The target is a secreted protein. Its binding site combines strand residues with several loops and a little helix, and the binder is a 94-residue minibinder.

Target sequence: MRKLLKGLLFAFVSQGALAASNATYLSCPGVDKRADDLVVVLDQQAGTASLQSGKSGEGLNFVSPASFGPKEVMWRYQSDRYPRKFSVDRVSLVLKVETTSTMTDKVYVESSTCTIVKPPSGAKF

Starting binder: QISSGDYKAEVEGNAADVLDKDGSFIAALKVVKKDDGVYFEANTAEGEKEVKIDADTLENIKWTFESDNKLLAEVNGRKVEIELKDYDVDLKVV

A model of the two together, with the target as the first chain:
Amino acid sequence: MRKLLKGLLFAFVSQGALAASNATYLSCPGVDKRADDLVVVLDQQAGTASLQSGKSGEGLNFVSPASFGPKEVMWRYQSDRYPRKFSVDRVSLVLKVETTSTMTDKVYVESSTCTIVKPPSGAKF
Amino acid sequence: QISSGDYKAEVEGNAADVLDKDGSFIAALKVVKKDDGVYFEANTAEGEKEVKIDADTLENIKWTFESDNKLLAEVNGRKVEIELKDYDVDLKVV
Repeated sequence: MRKLLKGLLFAFVSQGALAASNATYLSCPGVDKRADDLVVVLDQQAGTASLQSGKSGEGLNFVSPASFGPKEVMWRYQSDRYPRKFSVDRVSLVLKVETTSTMTDKVYVESSTCTIVKPPSGAKF
Repeated sequence: QISSGDYKAEVEGNAADVLDKDGSFIAALKVVKKDDGVYFEANTAEGEKEVKIDADTLENIKWTFESDNKLLAEVNGRKVEIELKDYDVDLKVV
């Protein structure tokens, strides 16, 4: 009885957990026109946000813990040299990026509307 | 603020912020005096860069664009060229 129940739970959990994706993929080409390939991945089940761009370095290619609030999802790029704050409005899909210059203390704000897209093609990535 | 065709620099004394023409933040730049000399520092999304300048003080600092993608920082007559790229800079003491 215990062995069959454990095997059944493992099979259900594995299939359900591995087959279900709660991640939302956003195309965000307008927030920084140098990275017009920017994709934001919001994974509420994992509690993370990730950014991907083949046209940027680590500043737009990272994974972060994210706060999934009722109105917006928020996260940070933790850097002593190039700190950034991100938010996505759940209704408007506006991505807002605040970058602080650590040398002048000025805050630069960029924002643009994203669109929900399919995951990148299922090839080797 | 100074500008070229594709770039802007928001200058504040020893420091400058580089933006592209659309206002996207590219780099923070600063001339600093350390115990062993004067340095030019740059912070970008790609990382930190630093070069030593053959200068003893932070006087007579000037910022100009030499060309569309080259910013010049001068400290007491010593020059650093900052070549602007999409997400990075290259520093060259002249």

The site includes the target's stretch from T99 to E110 and its loops around R34, S56 and Y82. All structures and effects on binding here are a prediction model's presumably reasonable guesses, not measurements. Each candidate makes substitutions in the binder, starting from the best design so far, and is compared with that design.

What does F25->L + E41->V do to the starting binder?

Prediction: Predicted affinity stays about the same. In a binder loop, leucine keeps phenylalanine's contacts with target Y82, S101 and Y108 but loses T99. On strand 5, valine rests against target M103, which the glutamate only grazed. Neither substitution is kept.

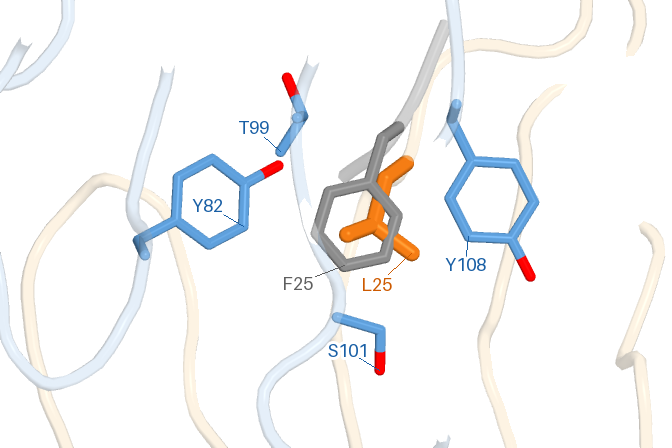
F25->L is shown with the old side chain in gray, the new one in orange, and target Y82, T99, S101 and Y108 in blue. Only one of the repeated predictions is pictured each time, with dashes for its possible hydrogen bonds; the description keeps to bonds found in a majority of the models.

What about F25->L alone?

Prediction: This candidate is predicted to bind better and becomes the best design so far. Like phenylalanine, leucine lies against target Y82, T99, S101 and Y108, with a backbone hydrogen bond to Y82. The partners are unchanged, so the smaller, more flexible side chain may simply fit them better. The comparison suggests that E41->V cancels this gain.

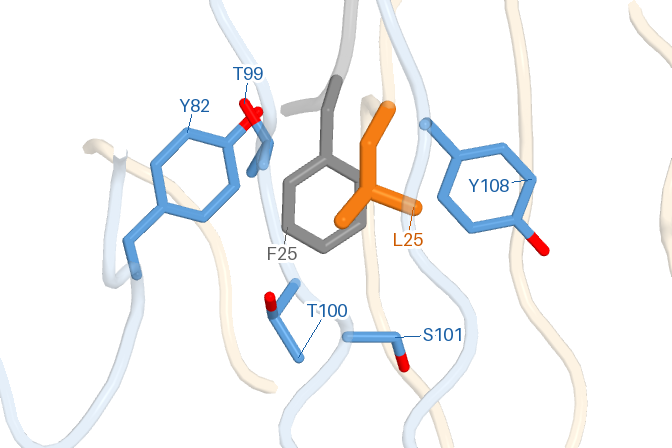
F25->L is shown among target Y82, T99, S101 and Y108.

How does N43->H + T44->S fare?

Prediction: Predicted affinity rises, and both substitutions are carried forward with L25. On binder strand 5, histidine retains asparagine's packing against target R81 and M103 and its hydrogen bond to T102. Serine retains threonine's backbone bond to target R81. Nearby, binder E46 gains hydrogen bonds to target S56 and the G57 backbone, while salt bridges to target K33 and R34 disappear. The interface may settle more favorably, but neither substitution can be credited alone.

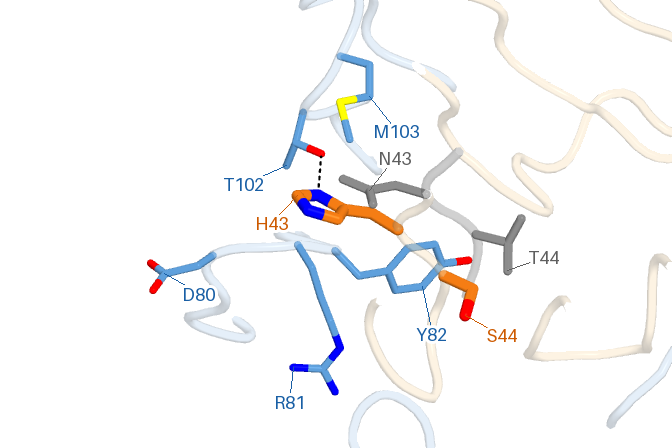
N43->H + T44->S appears beside target R81, Y82, T102 and M103.

What follows from Y87->T?

Prediction: Predicted binding is much weaker. The binder's loop tyrosine touches target D32, R34, K55 and L60, and hydrogen-bonds to D32 and the A35 backbone. Threonine reaches only target R34 and S56. Its hydrogen bond to the latter apparently cannot replace the reach and broad surface of the ring.

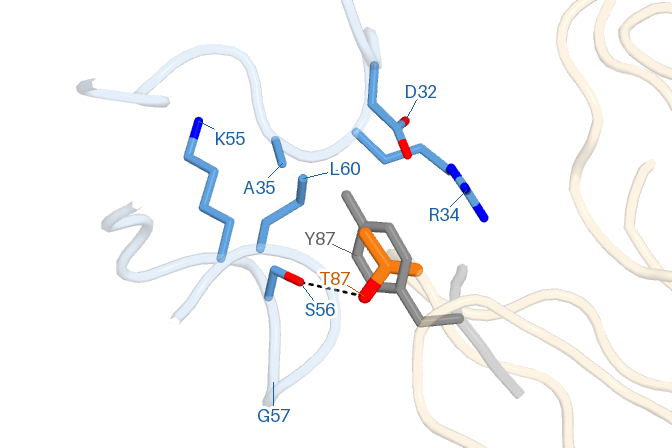
Y87->T is shown with target D32, R34, A35, K55, S56 and L60.

How does L25->Y + H43->N compare?

Prediction: The candidate is predicted to bind worse. Tyrosine keeps leucine's partners and adds a backbone hydrogen bond to target R34, while asparagine keeps histidine's contacts with target R81, T102 and M103. The contacts do not explain the decline, and either substitution could be responsible.

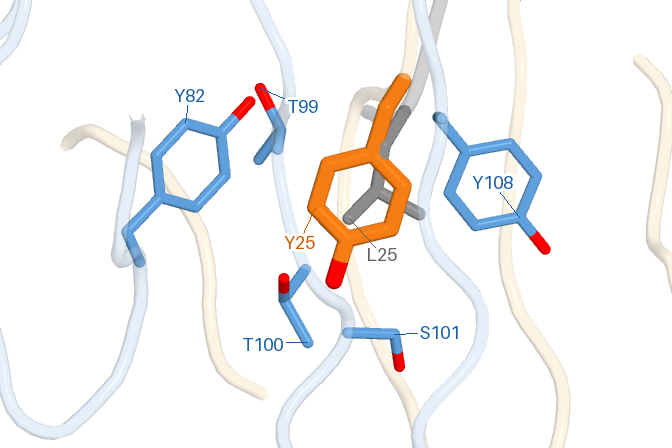
L25->Y appears among target Y82, T99, S101 and Y108.

What happens with A28->G + D86->A?

Prediction: Predicted affinity falls. On binder strand 4, glycine removes the methyl group that sits against target S101 and M103. In a binder loop, alanine replaces aspartate's packing and salt bridge with target R34 by a backbone hydrogen bond. The binder also shifts, and its L25 loses the bond to target Y82. Lost packing and lost charge pairing may both contribute.

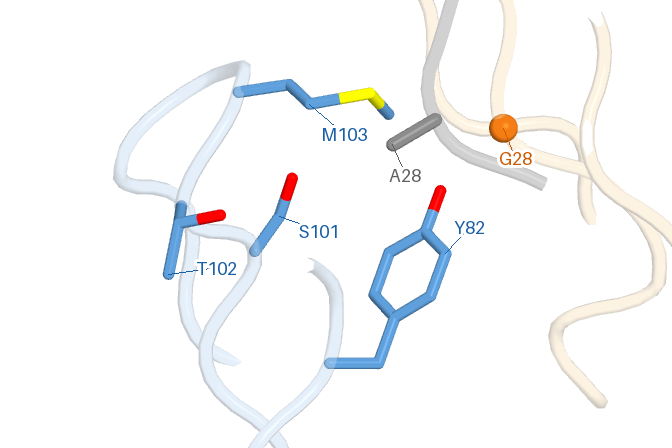
A28->G is shown near target Y82, S101 and M103.

What is the effect of E12->K + K30->E?

Prediction: This candidate is predicted to bind far more weakly. Beforehand, E12 on binder strand 2 forms a salt bridge with target K106, and K30 on strand 4 leans on target M103. The altered binder cannot be placed reliably, so its contacts are unknown. Repulsion between the new lysine and target K106 is plausible, but the two charge reversals are not tested separately.

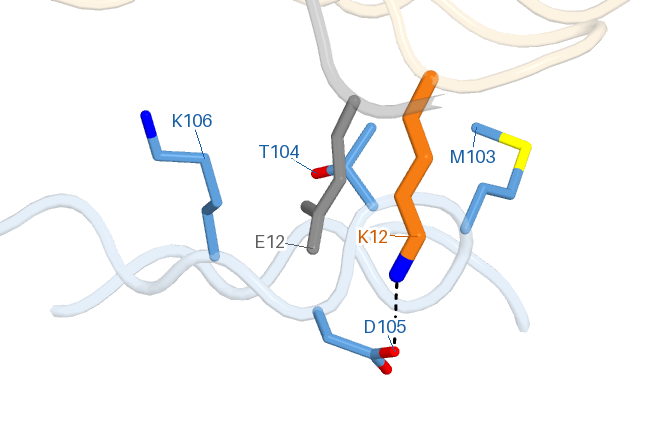
E12->K appears with target M103, T104, D105 and K106.

Where does A28->G + E41->V lead?

Prediction: Predicted binding is weaker. Glycine gives up alanine's packing against target S101 and M103 and makes a backbone bond to Y82. Valine only brushes target R81, much as glutamate brushed M103. Binder L25 and H43 lose their hydrogen bonds to target Y82 and T102, respectively. The alanine may help seat its neighbors, though valine could share the blame.

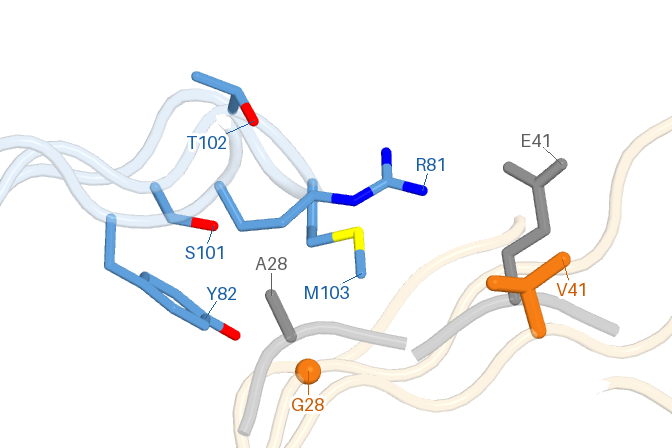
A28->G + E41->V is shown with target R81, Y82, S101 and M103.

What does G47->P do?

Prediction: Predicted affinity falls sharply. This glycine on binder strand 6 has only marginal contact with target R81, and the proline version yields no dependable arrangement of the complex. Proline restricts backbone angles and lacks an amide hydrogen, so it may distort the adjoining binder loop that carries A45 and E46.

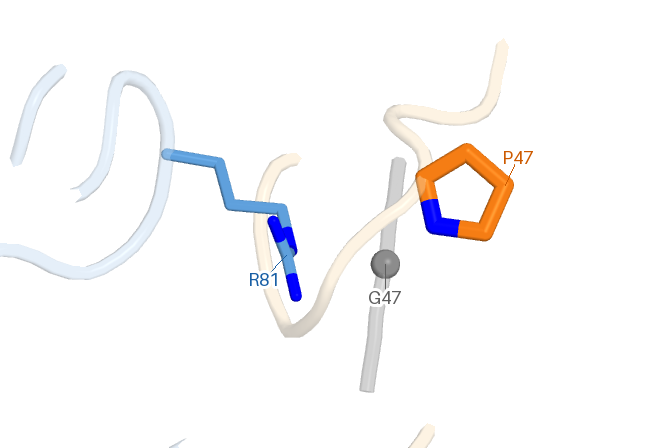
G47->P is shown near target R81, with the variant laid onto the earlier design's pose.

How does Y87->D fare?

Prediction: It is predicted to bind far worse. Tyrosine's contacts across target D32, R34, A35, K55 and L60 shrink to a glancing touch on R34. Aspartate could in principle pair with that arginine, but no salt bridge forms. As with threonine, a short polar side chain seems unable to span this patch.

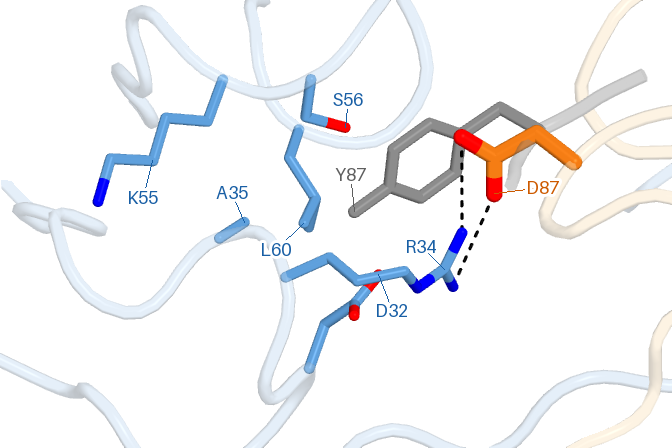
Y87->D appears among target D32, R34, A35, K55 and L60.

What happens with L25->F?

Prediction: Predicted binding is much weaker. Phenylalanine still meets target Y82, T99 and Y108 but loses S101, and its backbone bond moves from target Y82 to R34. Binder A45 also comes off target Y82. The rigid ring may sit less comfortably here, consistent with the earlier gain from leucine.

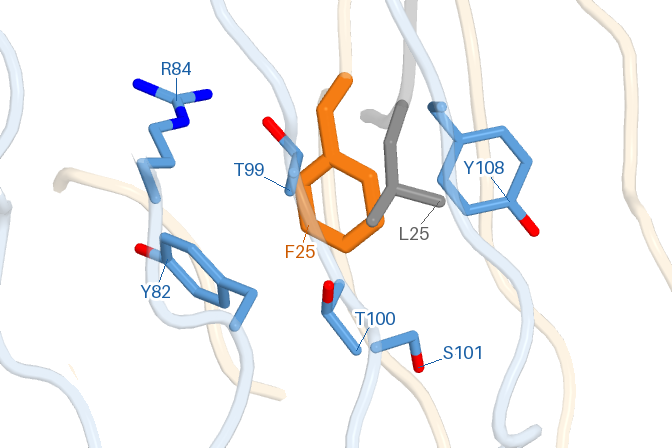
L25->F is shown with target Y82, T99, S101 and Y108.

And A28->G + E46->K?

Prediction: Predicted affinity falls steeply. The binder's loop glutamate hydrogen-bonds to target S56 and the G57 backbone, whereas lysine, whose charged tip cannot accept such bonds, hardly reaches S56. Glycine again loses the packing against target S101 and M103. The drop exceeds those of the earlier A28->G pairs, which suggests a cost from lysine without isolating it.

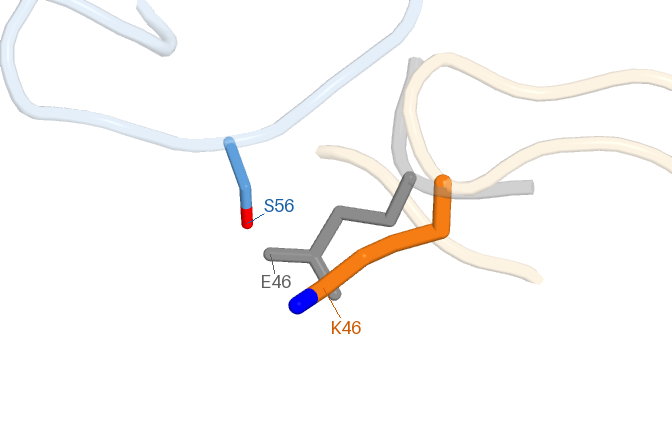
E46->K appears beside target S56, with the old binder laid onto the new pose.

What comes of D6->N?

Prediction: Predicted binding is essentially unchanged, and the substitution is not kept. Neither residue at this binder loop position has lasting contact with the target. The backbone bonds from binder S44 and A45 to target R81 vanish, suggesting that they matter little by themselves.

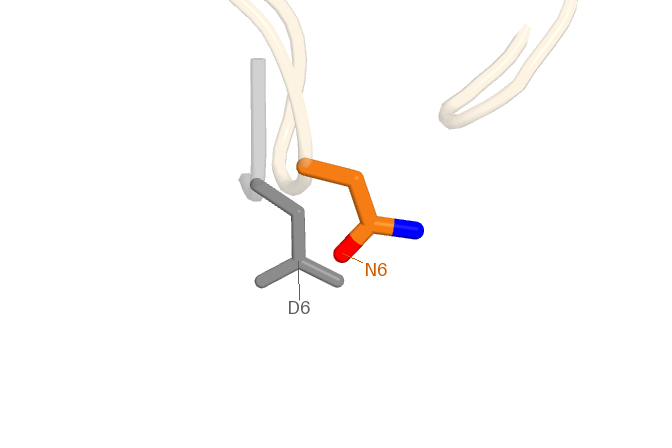
D6->N is shown with no target residue close enough to draw.

How does L19->V + H43->E compare?

Prediction: The pair is predicted to bind much more weakly. On binder strand 3, valine preserves leucine's contact with target Y108. Glutamate keeps touching target R81 but leaves T102 and M103 for S79 and Y82. Binder E41 and E48 gain salt bridges to target R81, yet these do not compensate. Losing histidine's contacts is a likely cause, although valine may contribute.

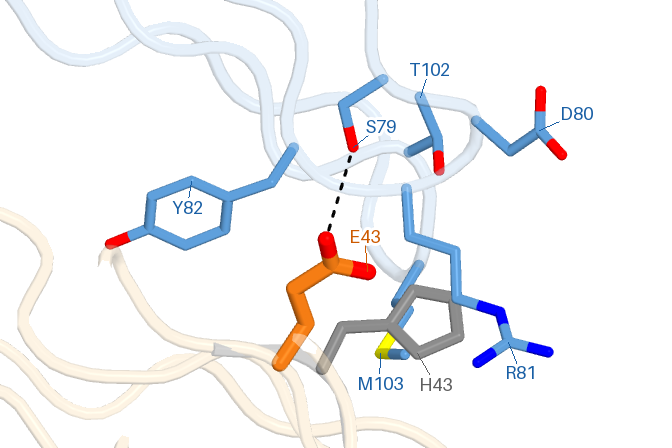
H43->E appears with target S79, R81, Y82, T102 and M103.

What is the effect of K79->P?

Prediction: Predicted affinity holds roughly level, so the best design so far stands. Neither lysine nor proline at this position on binder strand 9 steadily engages the target. Binder Y87 loses its contact with target K55 at no evident cost.

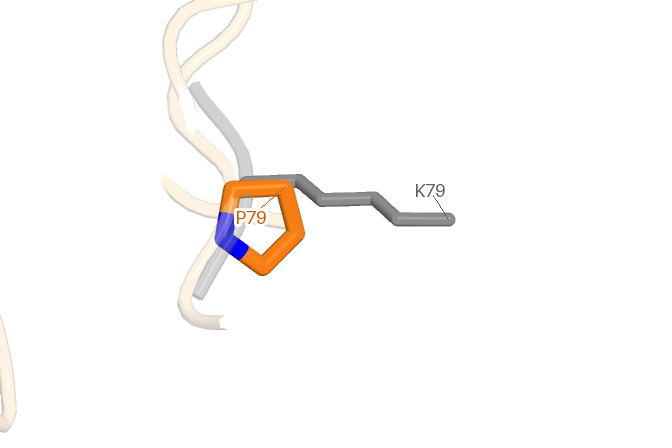
K79->P is shown without target residues, none being near enough.

What does D20->N do?

Prediction: The candidate is predicted to bind about as well, and is not adopted. On binder strand 3, neutral asparagine gives up aspartate's salt bridge and only skims target R34. Hydrogen bonds from binder E46 to target S56 and from binder Y87 to target D32 also go. These polar links seem dispensable, perhaps because water can replace them.

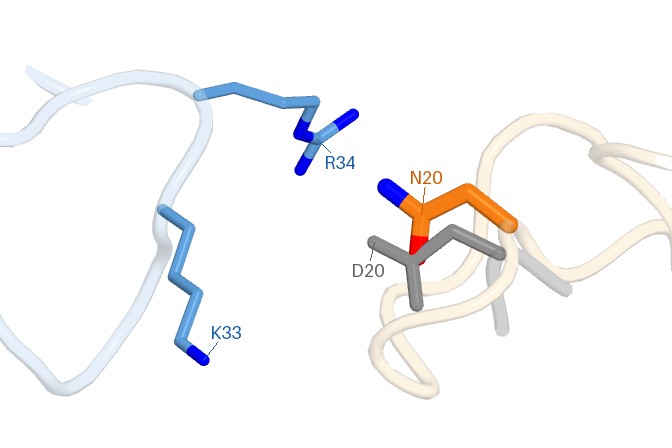
D20->N appears next to target K33 and R34.

What follows from D86->W?

Prediction: Predicted binding is weaker. Tryptophan still lies against target R34, adds a backbone bond to it, and hydrogen-bonds to the backbone of target K55, but aspartate's salt bridge is gone. The candidate with alanine here also loses that bridge, so negative charge may suit this loop position better than added bulk.

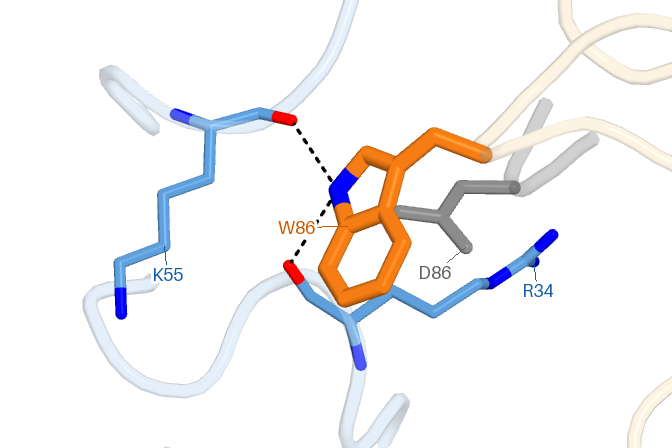
D86->W is shown beside target R34 and K55.

How does V18->I + L25->F fare?

Prediction: It is predicted to bind far worse. Position 18 on binder strand 3 makes no persistent target contact with either side chain. Phenylalanine again loses leucine's contact with target S101 and its backbone bond to Y82. L25->F alone gives a similarly large drop, so it probably accounts for this one.

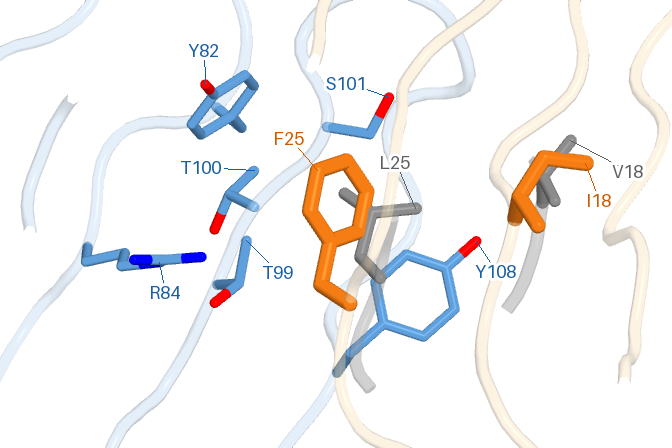
V18->I + L25->F appears with target Y82, T99, S101 and Y108.

Which design is best overall?

It is the one carrying F25->L + N43->H + T44->S, which is predicted to bind far more tightly than the starting binder, with a confidently modelled interface.

Final binder: QISSGDYKAEVEGNAADVLDKDGSLIAALKVVKKDDGVYFEAHSAEGEKEVKIDADTLENIKWTFESDNKLLAEVNGRKVEIELKDYDVDLKVV

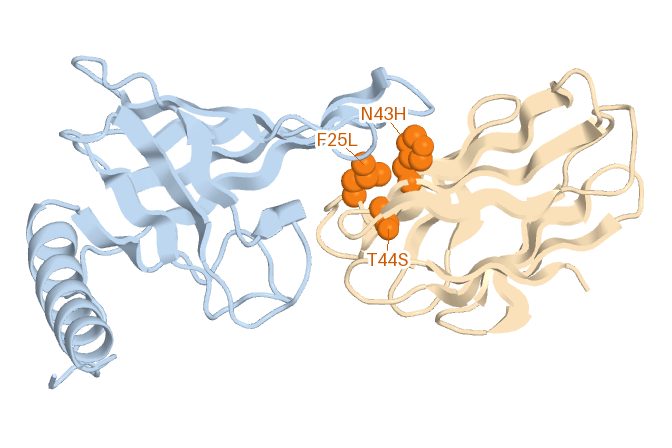
The whole final complex shows the target in pale blue, the binder in pale orange, and the side chains from F25->L + N43->H + T44->S as orange spheres.

What does this target want from a binder?

The predictions most clearly favor leucine at binder position 25, against target Y82, T99, S101 and Y108, and tyrosine at binder position 87, spanning the target's R34 and K55 loops. They also favor aspartate at binder position 86, paired with target R34.

On the evidence of paired substitutions only, they favor binder H43 with S44 beside target R81, binder A28 against target S101 and M103, and glutamates at binder positions 12 and 46, facing target K106 and S56. Binder D17 hydrogen-bonds to target S101, T104 and Y108, but its importance is untested.

The predictions argue against an aromatic ring at binder position 25, short polar residues at 87 and proline at 47, and less certainly against glycine at 28, glutamate at 43 and charge reversals at the interface. Binder positions 6, 20 and 79 tolerate the substitutions tried.